# Edits to an antibody Fv directed at ribosomal protein bS18

The target is the bacterial small ribosomal subunit protein bS18.

Target sequence: MPKTLKKRKQYKRFRKPSCPFRGRTELIDYKDVYRLKKFVTTRGRILAPERTGVSPRCQRKLAVEIKKARYMALLPYNELI

Starting Fv, with heavy and light chains each numbered sequentially: VH: QVQLQQSGPELVRPGASVKMSCKASGYTITSYSMHWVKQRPGQALEWIGMILPLFDETTLNQKFRGKATLNVDKSSNTAYMQLSSLTSEDSAVYYCARITLDSAYWGQGTTLTVSS VL: DIQMTQSPASLSASVGETVTITCRASENIYDYFTWYQQKQGKSPQLLVYNGNKLAEGVPSRFSGSGSGTQFSLKINSLQPEDFGGYFCQHIGGSPWTFGGGTKLEVK

Predicted complex (target, then binder):
């Protein structure tokens, strides 16, 4: 048994969830606002990928699709207040 | 004041196509999505689809794929829907609507009658 | 697809009565929920948005409640102009679906 597994900080292991889309950008779609709202705060900010586990490619697609949902007035724009 | 003015009633034969219009006034049509809805007498409303003119994107209810085509003419501030291969099942009132989380504006409806 | 199950399909009531109609979503739609009124031969009119917020110009005898999957529209002290059709809609996903409607008739 490697001793390095016993010395690792547990918070790093629990702080990196797997991508909820499994890297599949086609699953990210403004036509399902119920799913997208889970990635936006009440003030309209898109959650950071460190919290959600969303891959870099999926994070870029998420931003594009959220822009369309905001255009439909179904999600808020990012508020600076 | 926002208004959606739809084209007049249509009487057509089975197998034909029809194109109906929805002219927006009081706002620029590219600023919002536009929805199309079918209502047969005594039946629930059915969502046909929507167009997002800013993005040149359309989405159809799978039930209406191959039946309906949605377009917008930005210069005339007008949305269009074409229905093809008409049957008696297509006889209904058709609405255009601008629907958001906190507002809804509906056209007056276009009655389509498909009669042999 | 999210199904909207509306009840009752028809309802008879007298002026001055209080009525309630309900709509159930097959999945969580949060507060992405709308009530419309539709008079015979007319286009739909917005009554309640976000599940419980009255649209501009709607009398306070109307109230909406609920969230998630269960929603209700209550009409206190019915007036003659309140008879007609009512239906619900979820507005956050494709396909957008409507409840089957409620026909409110004078008794």
């Amino acid at each position: 048994m490697p001793k390095t597994l016993k010395k690792r900080k547990q918070y790093k292991r629990f702080r990196k969830p797997s991508c909820p889309f499994r890297g599949r950008t086609e699953l990210i779609d403004y036509k399902d606002v119920y799913r997208l709202k889970k990635f936006v705060t009440t003030r309209g900010r898109i959650l950071a990928p460190e919290r959600t586990g969303v891959s870099p490619r999926c994070q870029r697609k998420l931003a594009v699709e959220i822009k369309k949902a905001r255009y439909m007035a179904l999600l808020p724009y990012n508020e600076l207040i | 004041q926002v208004q959606l003015q739809q084209s007049g009633p249509e009487l057509v034969r089975p197998g034909a196509s029809v194109k109906m219009s929805c002219k927006a006034s009081g706002y620029t049509i590219t600023s919002y999505s536009m929805h199309w809805v079918k209502q047969r007498p005594g039946q629930a409303l059915e969502w046909i689809g929507m167009i997002l003119p800013l993005f040149d994107e359309t989405t159809l209810n799978q039930k209406f794929r191959g039946k309906a085509t949605l377009n917008v003419d930005k210069s005339s501030n007008t949305a269009y829907m074409q229905l093809s291969s008409l049957t008696s099942e297509d006889s209904a009132v058709y609405y255009c609507a601008r629907i958001t989380l906190d507002s809804a504006y509906w056209g007056q409806g276009t009655t389509l009658t498909v009669s042999s | 697809d999210i199904q909207m199950t509306q009840s009752p399909a028809s309802l008879s009531a007298s002026v001055g009565e209080t009525v309630t109609i309900t709509c159930r979503a097959s999945e969580n739609i949060y507060d992405y929920f709308t009530w419309y009124q539709q008079k015979q031969g007319k286009s739909p009119q917005l009554l309640v948005y976000n599940g419980n917020k009255l649209a501009e110009g709607v009398p306070s005898r109307f109230s909406g409640s609920g969230s998630g999957t269960q929603f209700s529209l209550k009409i206190n002290s019915l007036q003659p102009e309140d008879f007609g059709g009512y239906f619900c809609q979820h507005i956050g996903g494709s396909p957008w679906t409507f409840g089957g409607g409620t026909k409110l008739e004078v008794k």

All structures and changes in binding described here are computed predictions, and none has been checked by experiment.

(1) Light Tyr30→Val reduces predicted binding relative to the starting design, which remains the parent. The tyrosine, in CDR-L1, lies against target Tyr34 and Lys37, whereas valine hardly reaches either. Light His90 and the light Gly92 backbone also lose their hydrogen bonds to target Tyr34, suggesting that the large ring helps hold that residue in place against CDR-L3.

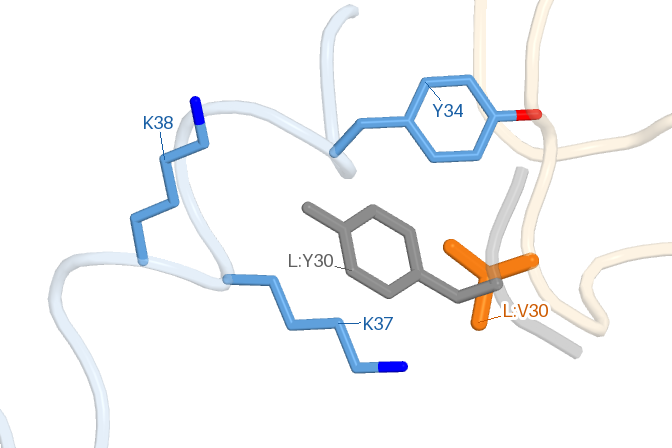
Light Tyr30→Val beside target Tyr34, Lys37 and Lys38, with the old side chain gray, the new one orange and target residues blue. Throughout, dashed lines are the polar contacts of just the one model drawn; only those that persist from model to model count as bonds in the text.

(2) Heavy Leu101→Lys improves predicted binding, and this variant becomes the parent. In CDR-H3, the leucine only grazes target Ala73 and Leu74, while the lysine forms a backbone-to-backbone hydrogen bond with target Ala73. Because the new contact involves the main chain, the benefit may come from better loop placement rather than from the positive charge.

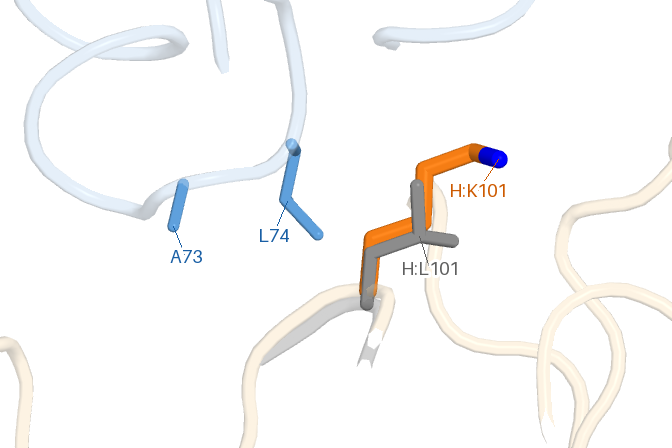
Heavy Leu101→Lys beside target Ala73 and Leu74.

(3) With light Tyr32→Phe, predicted binding is essentially unchanged, and the parent is kept. Phenylalanine preserves this CDR-L1 position's packing against target Val33, Tyr34, Lys37 and Leu74, but cannot hydrogen-bond to the target Leu74 backbone. Elsewhere, heavy Phe55 gains contact with target Lys67. The ring appears to matter more than its hydroxyl.

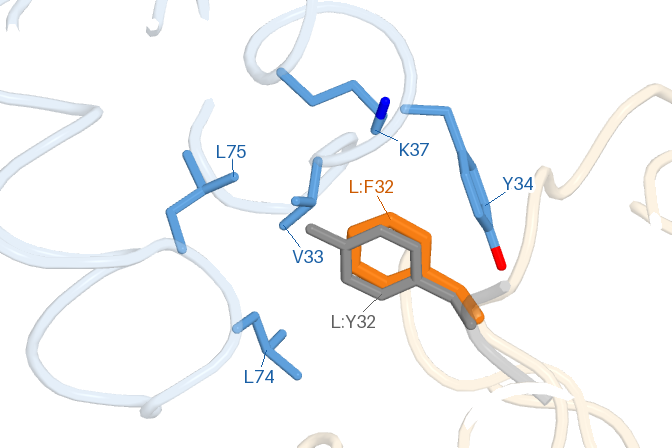
Light Tyr32→Phe among target Val33, Tyr34, Lys37, Leu74 and Leu75.

(4) Heavy Ser31→Val and light Gly92→Asn together greatly reduce predicted binding, and the complex cannot be modelled reliably. In the parent, heavy Ser31 merely brushes target Tyr71, while the backbone of light Gly92, in CDR-L3, hydrogen-bonds to target Val33 and Tyr34. Adding a side chain there could disturb this close approach, but neither edit is tested alone.

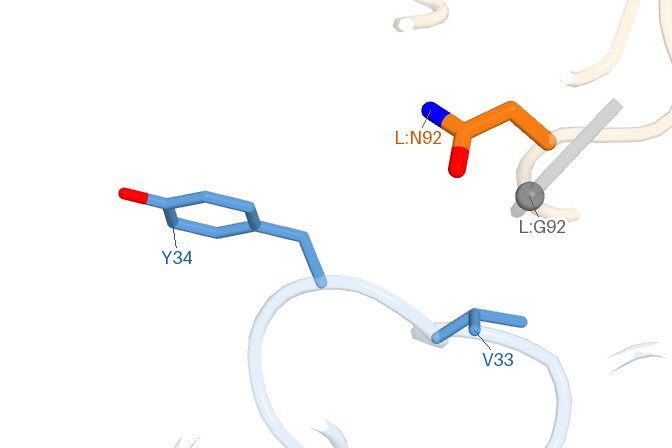
Light Gly92→Asn beside target Val33 and Tyr34.

(5) Combining heavy Phe55→Trp with heavy Lys101→Arg sharply reduces predicted binding. Tryptophan, in CDR-H2, rests on target Lys68 and Tyr71 as phenylalanine does. Arginine touches target Leu74, but gives up the backbone bond to target Ala73 and brings its positive charge near target Lys37. Repulsion is a plausible cause, although the bulkier ring may also contribute.

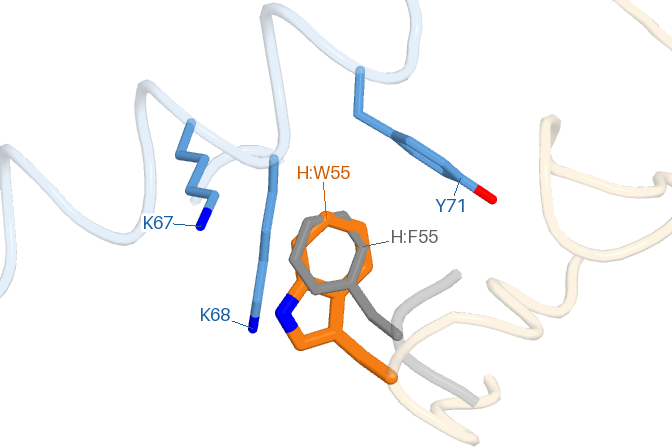
Heavy Phe55→Trp beside target Lys67, Lys68 and Tyr71.

(6) Heavy Phe55→Tyr improves predicted binding and is carried forward alongside heavy Lys101. The ring still lies against target Lys68 and Tyr71, and the neighbouring heavy Leu54 gains a backbone hydrogen bond to target Tyr71. The added hydroxyl has no evident partner, so a subtle adjustment of CDR-H2 may be responsible.

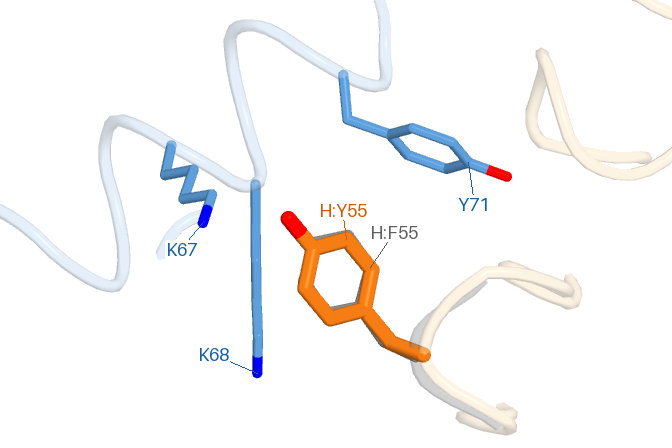
Heavy Phe55→Tyr with target Lys67, Lys68 and Tyr71.

(7) When heavy Leu54→His is paired with heavy Tyr55→Asn, predicted binding is greatly reduced. No dependable binding arrangement emerges. In the parent, both residues cover target Tyr71, and the tyrosine also meets target Lys68. More polar replacements probably weaken this hydrophobic cover, though their separate effects are unresolved.

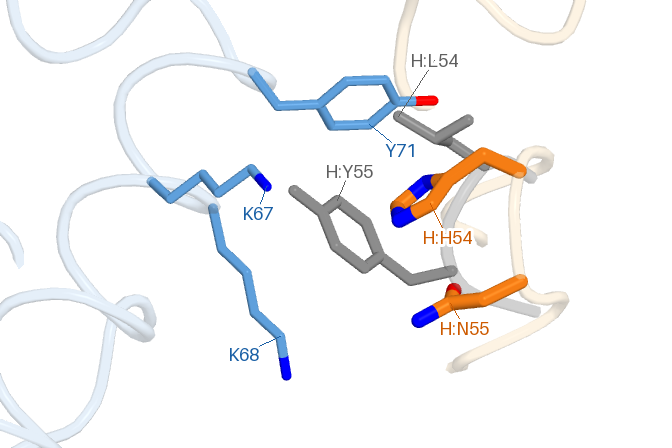
Heavy Leu54→His and Tyr55→Asn, overlaid on the earlier design's pose, with target Lys67, Lys68 and Tyr71.

(8) Heavy Tyr55→Gly strongly reduces predicted binding, leaving the position of the Fv on the target uncertain. Glycine removes the whole side chain that lies against target Lys68 and Tyr71, and it allows the backbone more freedom. Lost packing, a looser loop or both could account for the result.

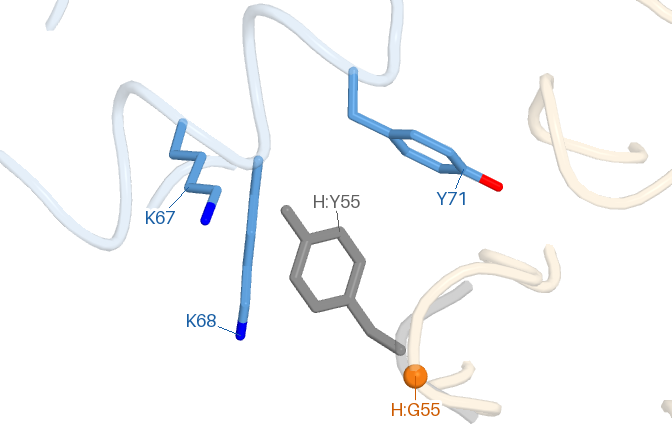
Heavy Tyr55→Gly, overlaid on the earlier design's pose, with target Lys67, Lys68 and Tyr71.

(9) Heavy Thr30→Trp leaves predicted binding about the same and is not adopted. With either residue, this CDR-H1 position hydrogen-bonds to target Tyr71 through its backbone. The much larger side chain adds no contact, which may explain why the substitution makes so little difference.

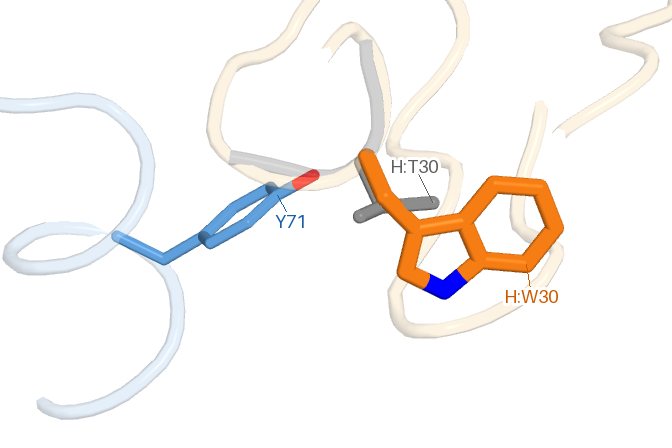
Heavy Thr30→Trp beside target Tyr71.

(10) For light Tyr30→Asn, predicted binding is greatly reduced. Asparagine makes only marginal contact with target Tyr34 and Lys37. Light Ile91 gains contact with target Leu74, while heavy Ser33 loses contact with target Met72. Since both nonpolar valine and polar asparagine fare poorly here, the likely requirement is the reach and broad face of the ring.

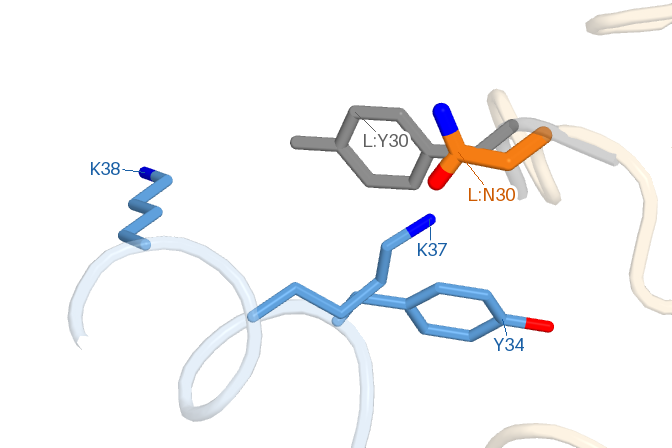
Light Tyr30→Asn with target Tyr34, Lys37 and Lys38.

(11) Heavy Leu54→Phe has no appreciable effect on predicted binding, so the parent stands. Phenylalanine reproduces both of leucine's interactions with target Tyr71, the side-chain packing and the backbone hydrogen bond. The position seems to accept a larger hydrophobic group without profiting from it.

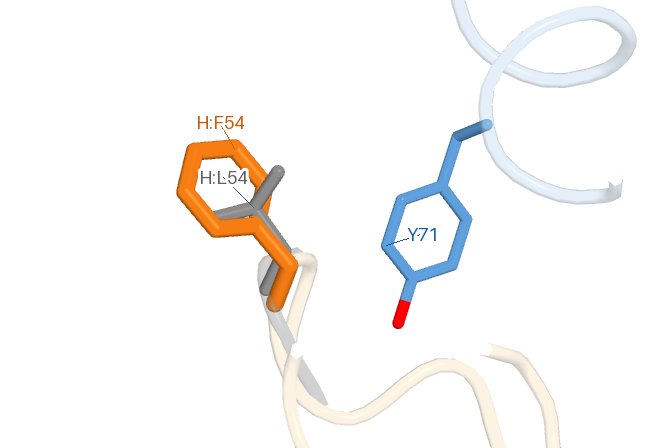
Heavy Leu54→Phe beside target Tyr71.

(12) Heavy Ser33→Asn reduces predicted binding. Both residues sit against target Met72 from CDR-H1, and no other interaction changes, so the contacts do not explain the result. The larger amide may be harder to accommodate beside the nonpolar methionine.

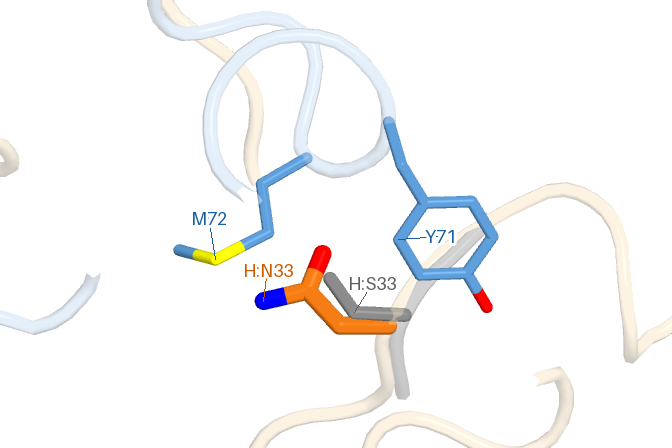
Heavy Ser33→Asn beside target Tyr71 and Met72.

(13) The variant carrying heavy Thr100→Asp and light Tyr32→Thr shows greatly reduced predicted binding and yields no trustworthy model of the complex. The first edit puts a charge where the parent's CDR-H3 touches target Ala73. The second removes the ring that spans target Val33, Tyr34, Lys37 and Leu74. Either could be costly on this largely nonpolar patch.

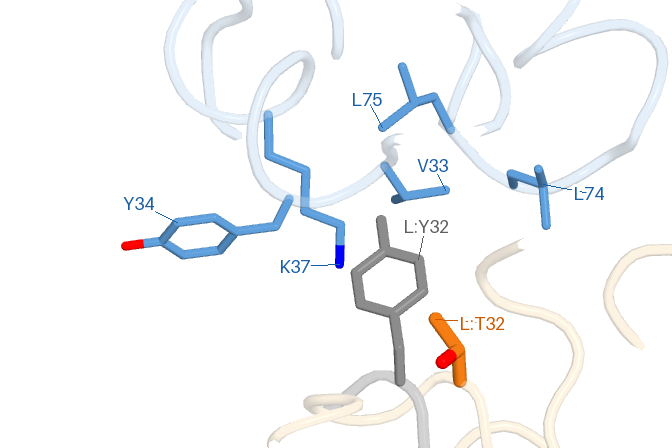
Light Tyr32→Thr among target Val33, Tyr34, Lys37, Leu74 and Leu75.

(14) Heavy Thr59→Tyr with heavy Thr100→Phe reduces predicted binding by a wide margin. The tyrosine keeps contact with target Lys31 and adds target Tyr30, while the phenylalanine keeps target Ala73 and adds target Met72. However, backbone hydrogen bonds disappear between heavy Leu54 and target Tyr71, heavy Lys101 and target Ala73, and light Gly92 and target Val33. The combined bulk may push several loops out of position.

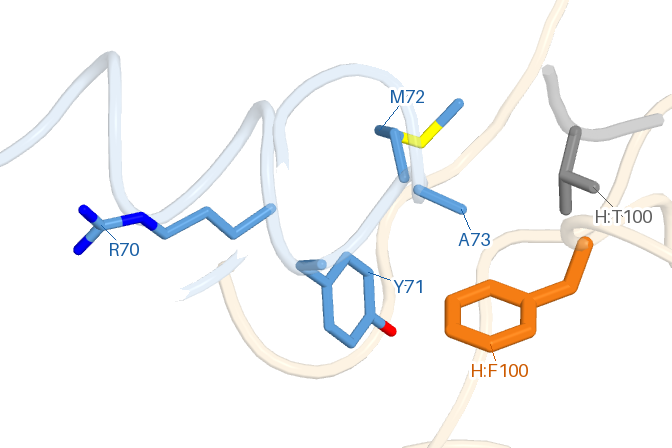
Heavy Thr100→Phe with target Arg70, Tyr71, Met72 and Ala73.

(15) After heavy Leu54→Pro, predicted binding is sharply reduced. Proline still touches target Tyr71 but lacks the backbone bond to it. Heavy Ser33 and Leu52 both lose contact with target Met72, and heavy Leu52 now meets target Lys68. As leucine and phenylalanine both suit this position, proline's constrained backbone probably distorts CDR-H2 and its surroundings.

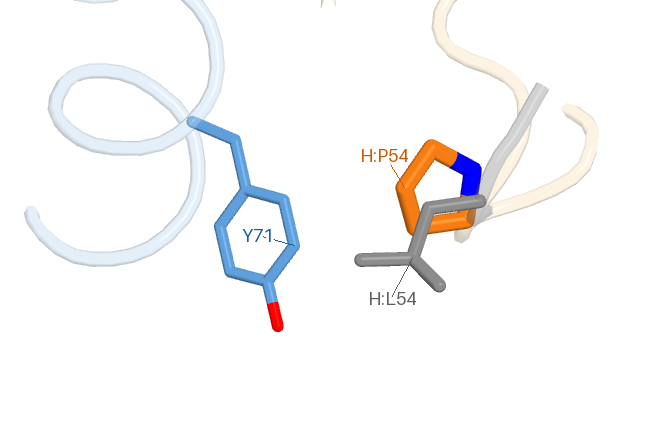
Heavy Leu54→Pro beside target Tyr71.

(16) Heavy Ser33→Ala leaves predicted binding roughly unchanged and is not retained. Alanine maintains the contact with target Met72, although heavy Leu54 loses its backbone bond to target Tyr71. Neither that bond nor the serine hydroxyl therefore seems essential. Taken with the asparagine variant, this suggests that small size is what suits heavy position 33.

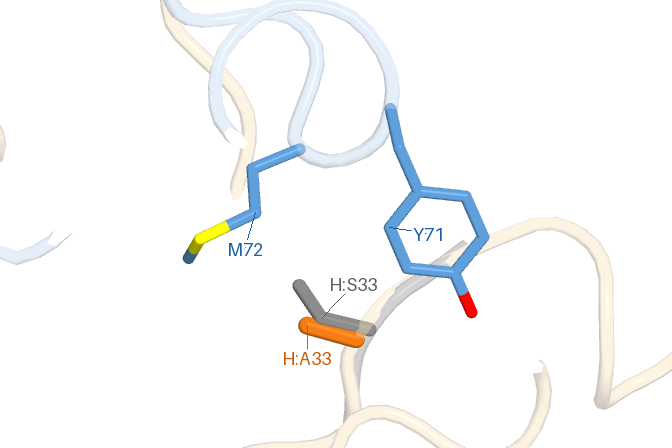
Heavy Ser33→Ala with target Tyr71 and Met72.

(17) Heavy Tyr32→Ile and heavy Asp56→Gly together improve predicted binding, and both enter the parent. Isoleucine, in CDR-H1, retains the backbone hydrogen bond to target Tyr71 and adds hydrophobic contact with target Met72. Heavy position 56, in CDR-H2, has no persistent target contact before or after. The new packing may help, but so may the altered charge or flexibility of CDR-H2, and neither edit can be credited alone.

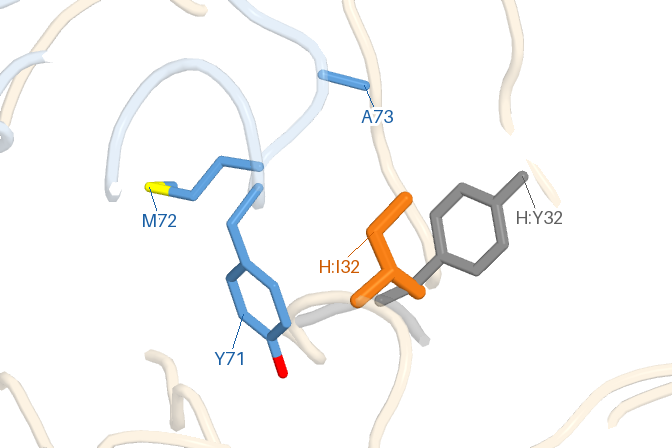
Heavy Tyr32→Ile beside target Tyr71, Met72 and Ala73.

(18) Heavy Leu52→Tyr greatly reduces predicted binding, and the parent is kept. Leucine, in CDR-H2, fits among target Tyr30, Tyr71 and Met72. Tyrosine trades target Tyr71 for target Lys31, and heavy Glu57 gains packing against target Tyr30. Target Tyr71 also loses its hydrogen bonds to the heavy Ile32 and Leu54 backbones and its contact with heavy Tyr55. The larger ring appears to disrupt the pocket around that target residue.

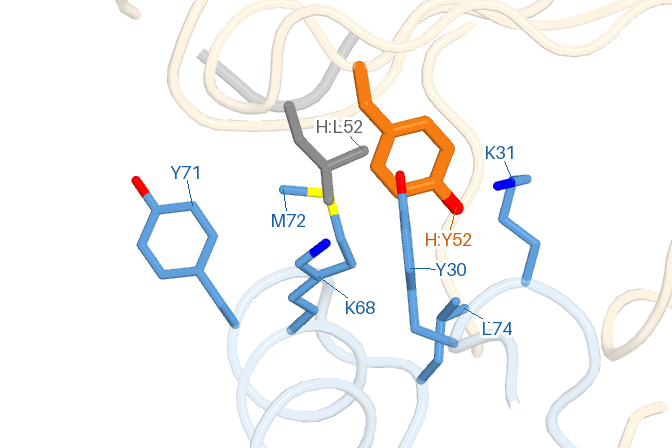
Heavy Leu52→Tyr among target Tyr30, Lys31, Lys68, Tyr71, Met72 and Leu74.

The best design overall is variant 17, which carries heavy Tyr32→Ile, Phe55→Tyr, Asp56→Gly and Leu101→Lys with the original light chain. Its predicted binding is greatly improved over the start, and its interface is modelled with confidence.

Final sequence: VH: QVQLQQSGPELVRPGASVKMSCKASGYTITSISMHWVKQRPGQALEWIGMILPLYGETTLNQKFRGKATLNVDKSSNTAYMQLSSLTSEDSAVYYCARITKDSAYWGQGTTLTVSS VL: DIQMTQSPASLSASVGETVTITCRASENIYDYFTWYQQKQGKSPQLLVYNGNKLAEGVPSRFSGSGSGTQFSLKINSLQPEDFGGYFCQHIGGSPWTFGGGTKLEVK

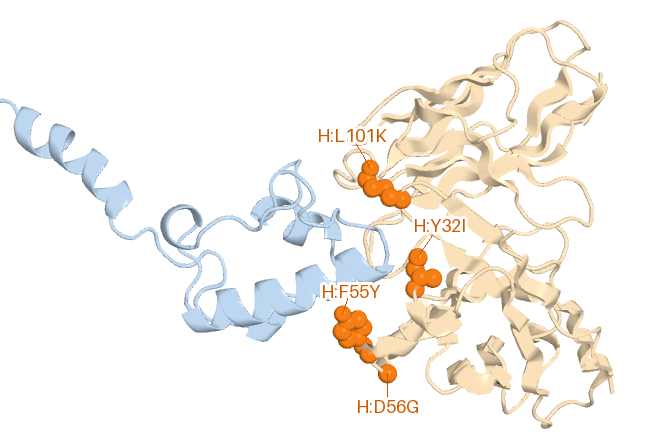
The final complex, with the target pale blue, the binder pale orange and side chains that differ from the start as orange spheres.

For this target, the predictions favor a binder that encloses target Tyr34 with its light chain and target Tyr71 and Met72 with its heavy chain. On the light side, this means aromatic rings at positions 30 and 32, with the hydroxyl optional at 32. Light His90 and Gly92 supply hydrogen bonds to target Tyr34.

On the heavy side, the predictions favor leucine at 52, a hydrophobic residue such as leucine or phenylalanine at 54, tyrosine at 55 and a small residue at 33. They also favor lysine over leucine at heavy 101, and heavy Ile32 with Gly56 as a pair. Heavy Glu57 forms a salt bridge with target Lys68 and a hydrogen bond with target Tyr30, although no variant tests its importance.

The predictions weigh against replacing the rings at light 30 or heavy 55 with small side chains, placing proline at heavy 54, and enlarging heavy 33 or 52. Paired edits give less certain warnings against a side chain at light 92, bulky rings at heavy 59 and 100, and positive charge close to target Lys37. Added packing appears useful only when the surrounding network of backbone hydrogen bonds stays largely intact.